# Minibinder design against YffB

The target is protein YffB from Pseudomonadota.

Target sequence: MSVTLYGIKNCSTMKKAFDWCEERGIEYAFHDYQKLGVPRERLVLWCQAVGWKTLVNTKGTTYRKLSPEQQEITTQSKAVALMLEYPSLIKRPVVEAEGQLLVGFDPALFASFVK

Starting binder sequence: GWIEERVYVPRGDELPDDALLRLARRFLRRNGFEMDPSNEPYPELEDGRWVADVDIEDRRGRLFEFQAAVEEREDDEGPYYDITLRLRRKRRRR

Backbone model:
Amino acid sequence: MSVTLYGIKNCSTMKKAFDWCEERGIEYAFHDYQKLGVPRERLVLWCQAVGWKTLVNTKGTTYRKLSPEQQEITTQSKAVALMLEYPSLIKRPVVEAEGQLLVGFDPALFASFVK
Amino acid sequence: GWIEERVYVPRGDELPDDALLRLARRFLRRNGFEMDPSNEPYPELEDGRWVADVDIEDRRGRLFEFQAAVEEREDDEGPYYDITLRLRRKRRRR
Repeated sequence: MSVTLYGIKNCSTMKKAFDWCEERGIEYAFHDYQKLGVPRERLVLWCQAVGWKTLVNTKGTTYRKLSPEQQEITTQSKAVALMLEYPSLIKRPVVEAEGQLLVGFDPALFASFVK
Repeated sequence: GWIEERVYVPRGDELPDDALLRLARRFLRRNGFEMDPSNEPYPELEDGRWVADVDIEDRRGRLFEFQAAVEEREDDEGPYYDITLRLRRKRRRR
């Protein structure tokens, strides 16, 4: 069974997810956006699956520093373009396991999702 | 143990996450870390305050735990940030 975590490495939310998996012996792969880039085709599929509003992080420092025009995200196309340019706009982690998708880290949901 | 620092910074027009990152860079550089966008702490908002809680490697690849938090305060001279930063060696399984 494979679990893949997507995100940026240098934030507390990803540390919580890594620690949670490691403390429980759950094997995972990590797709670091800063090293490997944001996978455009997967990002589009994620938007189709859960909606771009679910994926875009509007509560963080990156969104706050966008111009007013950039902050007005009204289409999937614009959301994808911004998330490709600014990976920290993507809510993290994005988790894939067994063809299922979870966005964000909630230990209760994470436990039911990965085992 | 922890290497700790606590700093009081007049707020001015600086945002709290920017203040946190500025002081984190200073603190980590003084403690022997090379800072660049790919490895520097990314501040996050947790329970109404800006924090950083990350694992970080020094130039030799030694693993550390770094934690920082911003409290927004005000006194007779105006608003300021009360910023705590701390760092310790981590030898664990990661």

All structures and effects described here are model predictions, and none has been checked by experiment.

## 1. Mutant R94A

R94, the binder's last residue, lies in a loop and makes no lasting contact with the target. When it becomes alanine, predicted affinity is essentially unchanged. A94 makes no steady contact either, so this side chain probably contributes little. The starting design remains the incumbent.

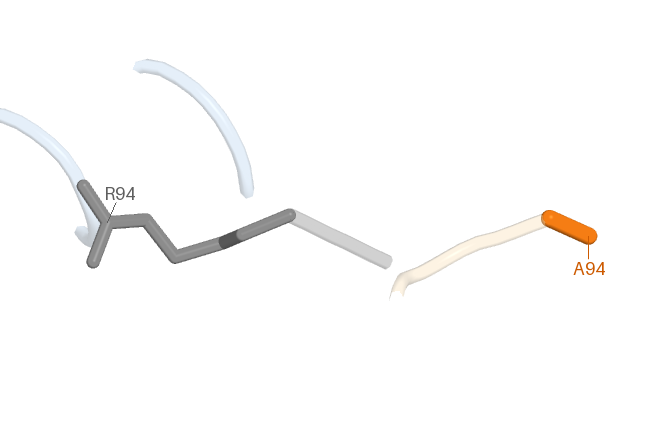
R94A, with no target residue near enough to draw; close-ups show the old side chain in gray, the new one in orange and target residues in blue. The close-ups each come from a single predicted structure, whose polar contacts are dashed; only those that persist from model to model count as bonds in the text.

## 2. Mutant P41H, E44L, R93E

Binder loop residue P41 grazes target N10, and R93, also in a loop, forms a salt bridge with target E23. E44, on strand 2, packs against target C11, hydrogen-bonds to the backbone and side chains of S12 and T13, and pairs with R92.

Predicted binding is far weaker, with no reliable pose, and the changes are dropped. Leucine cannot make the polar bonds of E44, which is a likely cause, but the other changes may share the blame.

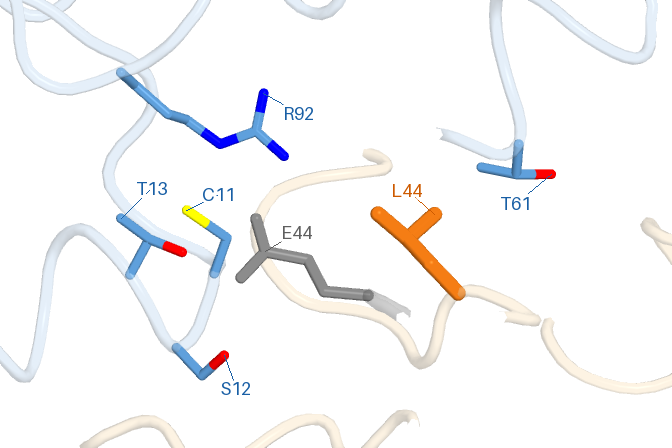
E44L overlaid on the earlier pose, with target C11, S12, T13, T61 and R92.

## 3. Mutant V54I

V54, on the binder's strand 3, rests against target N10 and C11. Isoleucine here is predicted to strengthen binding, and this mutant becomes the incumbent.

I54 touches the same residues, while binder P37 gains a backbone hydrogen bond to target N10. Isoleucine keeps valine's strand-friendly branching and adds a methylene group, which may fill the space against this target loop more snugly.

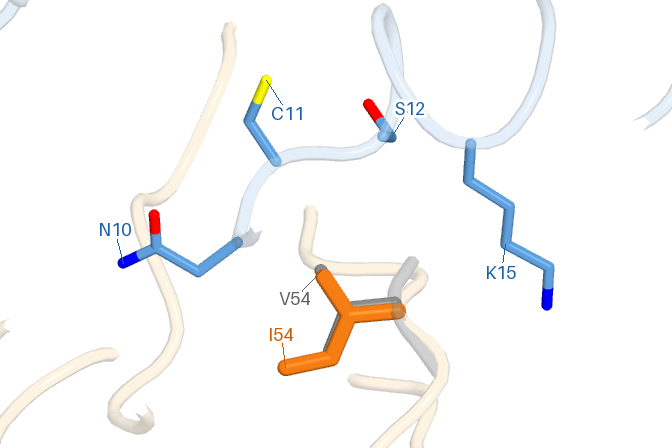
V54I with target N10, C11, S12 and K15.

## 4. Mutant S38D

S38 sits in a binder loop and only brushes target N10. Aspartate is expected to reduce affinity sharply, and it is not adopted. No dependable pose emerges, and the serine's faint contact does not explain so large an effect in this background.

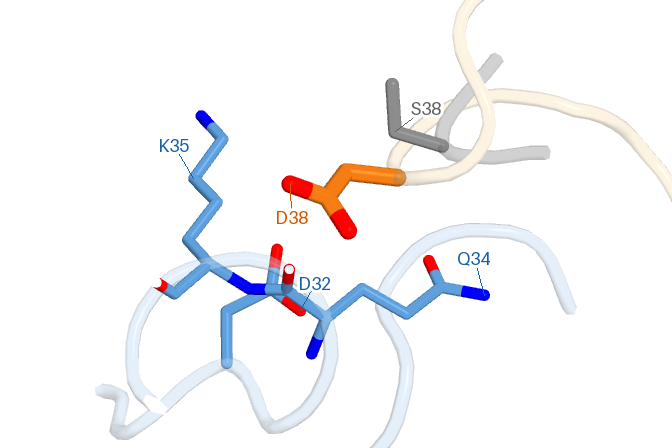
S38D overlaid on the earlier pose, with target D32, Q34 and K35.

## 5. Mutant E44Q, D55N

Both changes turn a binder acid into its neutral amide. E44 engages target C11, S12, T13 and R92. D55, on strand 3, packs and forms a salt bridge with target K15, while lying near the like-charged D19. Predicted affinity falls, so the incumbent stands.

Q44 hydrogen-bonds to target T13 and R92 but loses the other interactions of E44, and N55 merely packs against target K15. Binder W50 gains contact with target T61, and binder K90 pairs with target D19. Target S12 and T13 begin a helix, where exposed backbone NH groups suit a carboxylate, so the loss of charge at 44 plausibly matters. Its effect cannot be separated from that of D55N.

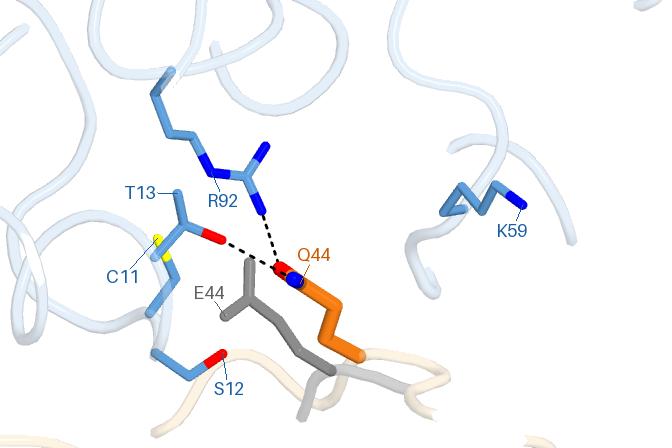
E44Q with target C11, S12, T13, K59 and R92.

## 6. Mutant D17H

D17, in the binder's first helix, hydrogen-bonds to target T61 and forms a salt bridge with R64. With histidine, predicted binding stays about level, and the incumbent is retained.

H17 trades those bonds for packing against target T61, which also gains hydrogen bonds from binder Y42 and contact with binder W50. Binder L15 leaves target R64, and binder P37 loses its bond to target N10. The gains and losses may roughly cancel.

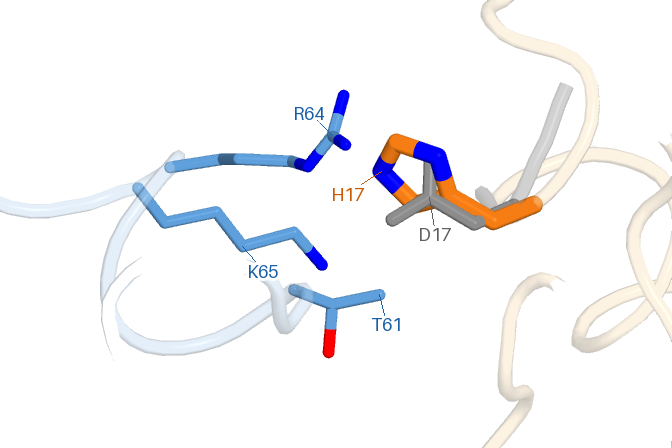
D17H with target T61, R64 and K65.

## 7. Mutant I54K, D55S

These neighbors on the binder's strand 3 have different jobs: I54 packs against target N10 and C11, and D55 pairs with target K15. The combination is computed to be strongly unfavorable and is discarded.

The model cannot place this binder with confidence. Putting a positive charge into a packing position while removing an adjacent acid probably suits this lysine-rich surface poorly, though neither change is tested alone.

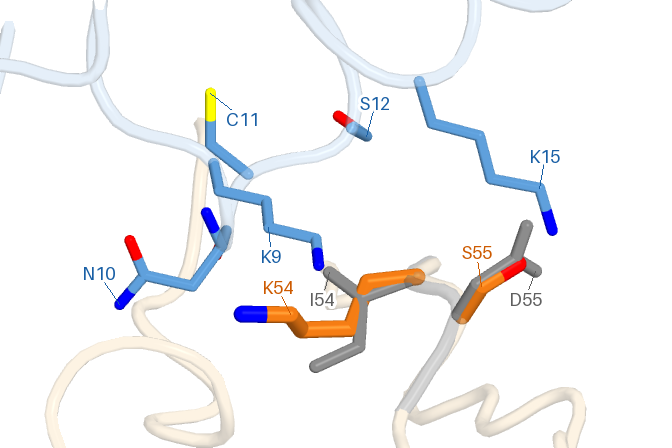
I54K and D55S overlaid on the earlier pose, with target K9, N10, C11, S12 and K15.

## 8. Mutant P37K, E46R

The backbone of binder loop residue P37 hydrogen-bonds to target N10. E46, on strand 2, hydrogen-bonds to target S12 and forms a salt bridge with K16. Predicted affinity falls steeply, and neither change is kept.

No convincing complex is found. Arginine at 46 could turn attraction to target K16 into repulsion, and replacing the proline may also loosen the binder's loop.

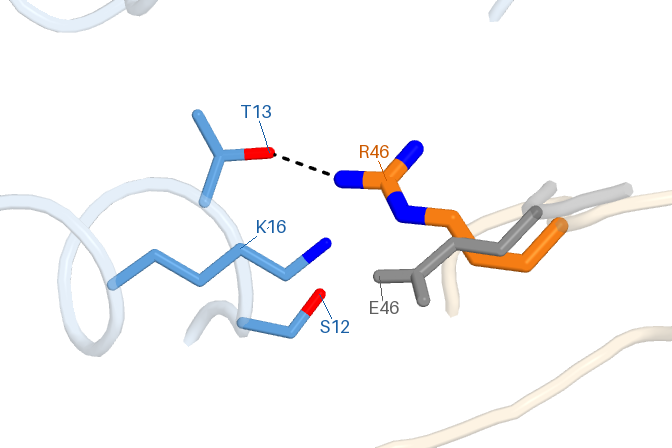
E46R with target S12, T13 and K16.

## 9. Mutant E44K, R93H

Binder E44 bonds to target S12, T13 and R92 and packs against C11. In the incumbent, binder R93 forms salt bridges with target D19 and E22. The pair is predicted to weaken binding greatly, so the incumbent holds.

The binding mode becomes uncertain. Lysine would bring positive charge to a helix start and an arginine, both of which prefer an anion. Every mutant lacking E44 so far has lost ground, although each carries other changes too.

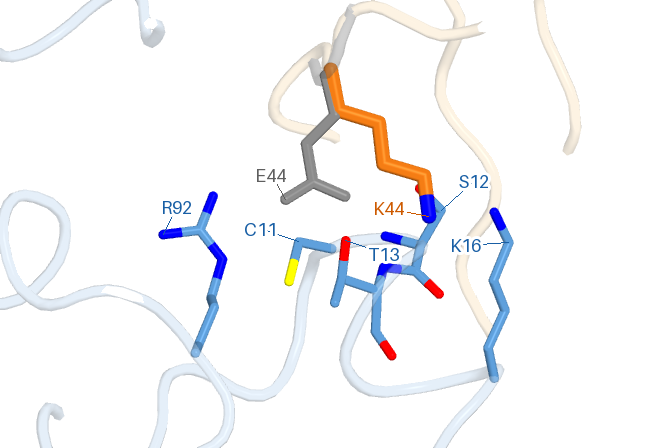
E44K overlaid on the earlier pose, with target C11, S12, T13, K16 and R92.

## 10. Mutant L15K, S38D, Y42E

All three positions lie in binder loops. L15 packs against target R64, and S38 skims N10. Y42 touches target I8, C11, T61, S88 and R92, hydrogen-bonds to T62, and makes a backbone-to-backbone hydrogen bond with N10. Predicted binding is stronger, and all three changes pass into the new incumbent.

Binder K15 still packs against target R64. D38 forms a salt bridge with target K35, despite nearby D32. E42 keeps the backbone bond and packs against target I8, N10 and C11, giving up the tyrosine's wider reach. Binder D17 adds packing against target T61.

Extra negative charge may complement this basic surface, but no single change can take the credit. S38D alone was very unfavorable, so its effect appears to depend on the accompanying changes.

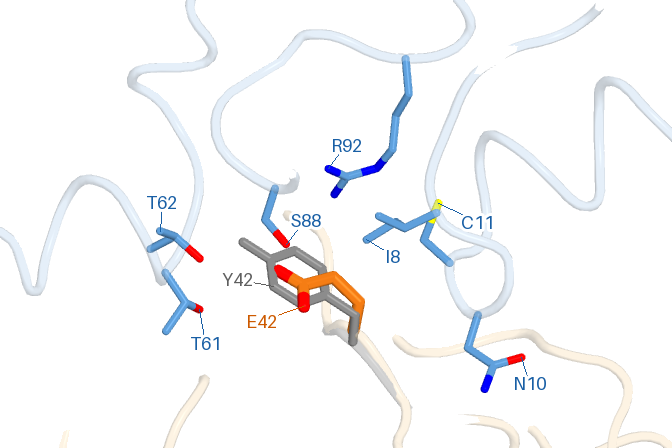
Y42E with target I8, N10, C11, T61, T62, S88 and R92.

## 11. Mutant A52V, R91P

Neither A52, on the binder's strand 3, nor R91, in a loop near its C terminus, has a steady target contact. Predicted affinity rises, and both changes are carried forward.

The new residues also lack steady contacts. Binder D38 moves away from target D32 and K35, and binder D53 loses a salt bridge with target K15, so the contacts offer no clear explanation. Valine may stabilize the strand, or proline may stiffen the tail.

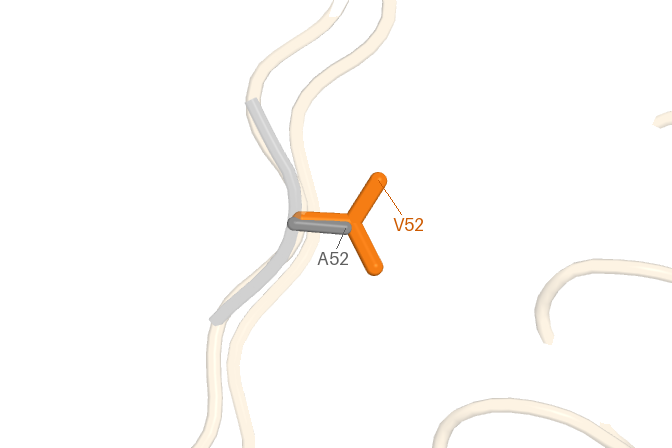
A52V, with no target residue close enough to draw.

## 12. Mutant R49Q

R49 lies on the binder's strand 3 without consistently touching the target. Glutamine leaves predicted affinity about where it was, and the incumbent is unchanged. Q49 likewise has no regular partner, suggesting that this charge matters little to the interface.

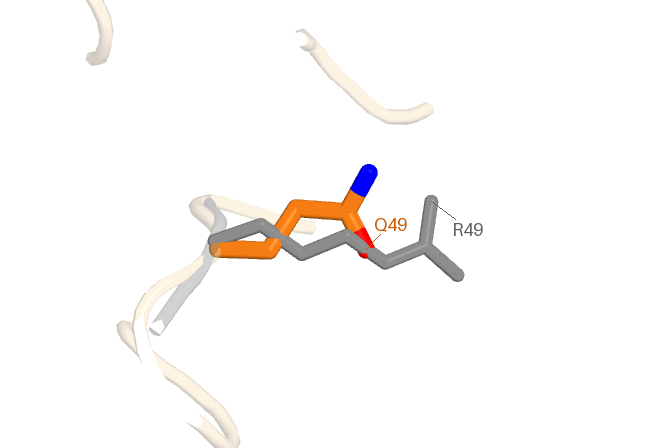
R49Q, with no target residue in drawing range.

## 13. Mutant E40L

Binder loop residue E40 makes only a glancing contact with target N10. Leucine is computed to be highly unfavorable and is rejected.

The mutant has no trustworthy pose, which the loss of so slight a contact cannot account for. The glutamate may support the loop's shape or add general attraction to the target's positive charges.

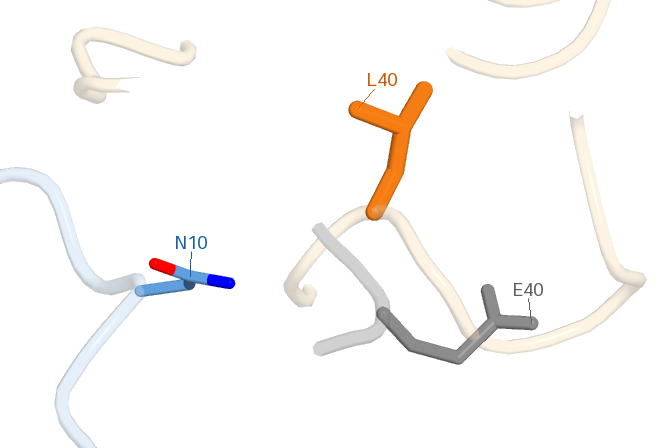
E40L with target N10.

## 14. Mutant Y8R

Y8, on the binder's first strand, has no persistent contact with the target. Arginine is expected to enhance affinity, and the mutant takes over as incumbent.

R8 makes no steady contact either, although binder R93 gains a salt bridge with target E22. The benefit is presumably indirect, perhaps through the binder's own conformation.

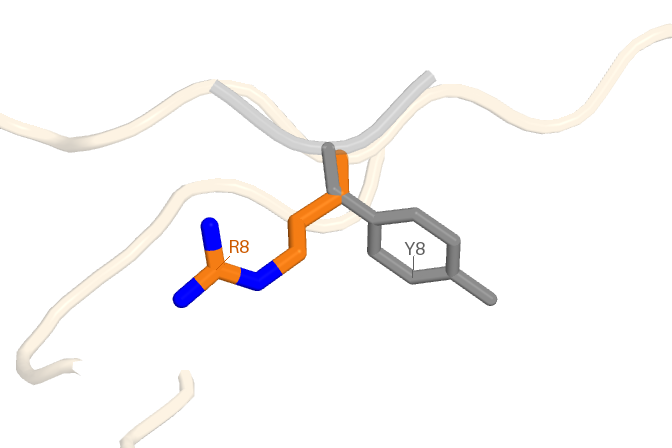
Y8R, with no target residue near enough to show.

## 15. Mutant E42N

Binder E42 packs against target I8 and C11, and its backbone hydrogen-bonds to that of N10. With asparagine, predicted binding is weaker, so the glutamate stays.

N42 preserves these contacts and even adds a hydrogen bond to the backbone of target N10. The contacts therefore do not explain the decline, which may reflect the shorter side chain or the lost charge.

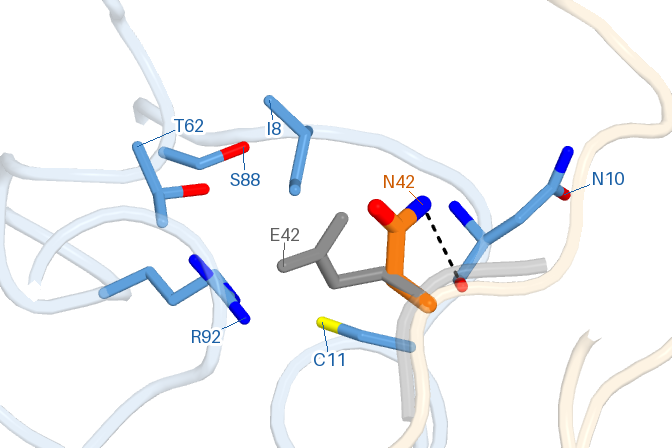
E42N with target I8, N10, C11, T62, S88 and R92.

## 16. Mutant D17V, E65D

Binder D17 packs against and hydrogen-bonds to target T61 and pairs with R64. Binder E65, on strand 4, scarcely reaches target K15. Together the changes are predicted to weaken binding severely, and they are set aside.

V17 keeps only the packing against target T61, while D65 forms a salt bridge with target K15. Binder E42 gains a hydrogen bond to target T61, and binder W50 contacts target T61 and R64. However, binder K15 and D18 lose target R64, and binder D53 loses target K15.

D17H gave up the same polar bonds at little cost, so their loss is an insufficient explanation. Valine's poor fit to a helix, the wider rearrangement or E65D could be responsible.

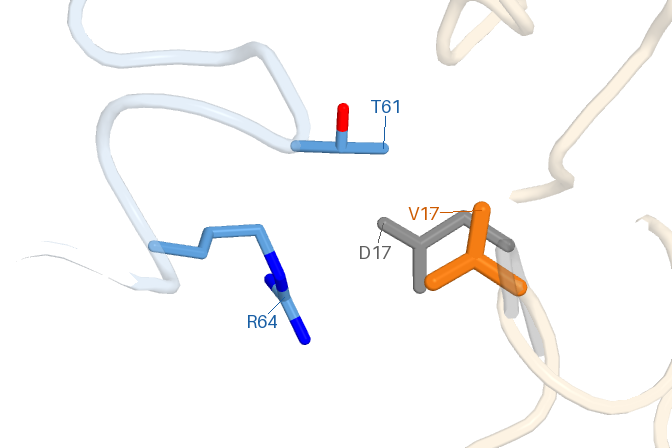
D17V with target T61 and R64.

## The best design

Mutant 14 is the best overall, carrying Y8R, L15K, S38D, Y42E, A52V, V54I and R91P. Its predicted binding is far stronger than that of the starting design, and its interface is modelled with confidence.

Final binder sequence: GWIEERVRVPRGDEKPDDALLRLARRFLRRNGFEMDPDNEPEPELEDGRWVVDIDIEDRRGRLFEFQAAVEEREDDEGPYYDITLRLRRKPRRR

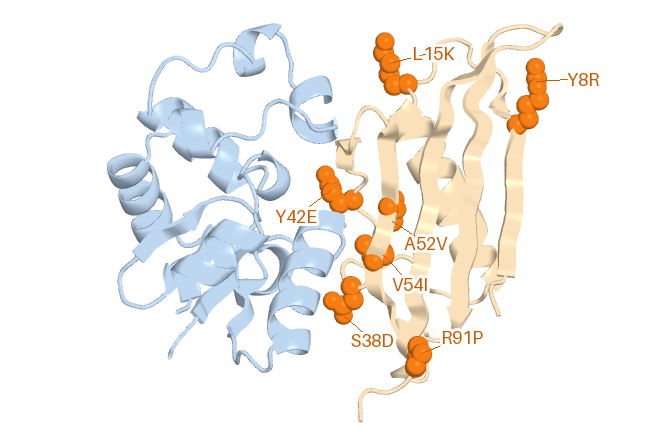
The final complex, with the target in pale blue, the binder in pale orange and side chains that differ from the start as orange spheres.

## What the target wants

The predictions favor an acidic binder face built around target residues I8 to K16. Binder E44 appears central, with a carboxylate that meets target S12, T13 and R92. Binder E46 and D55 supply acids for target K16 and K15, respectively. Isoleucine is preferred to valine at binder position 54, against target N10 and C11. The binder loop carrying D38, E40 and E42 holds target N10 through backbone hydrogen bonds, and it favors glutamate over leucine at 40 and over asparagine at 42.

At the edges, binder D17 and D18 pair with target R64, and D18 also with K65, although histidine is tolerated at 17. Binder R93 complements target E22. Away from the interface, R8 and the V52/P91 pair raise predicted affinity, while positions 49 and 94 accept the changes tried.

The predictions argue against neutralizing or reversing the acids at binder positions 44, 46 and 55, or placing lysine at 54, though this evidence comes from combined changes. They also suggest caution at lightly contacting loop positions such as 38 and 40, where a single change can sharply reduce predicted affinity.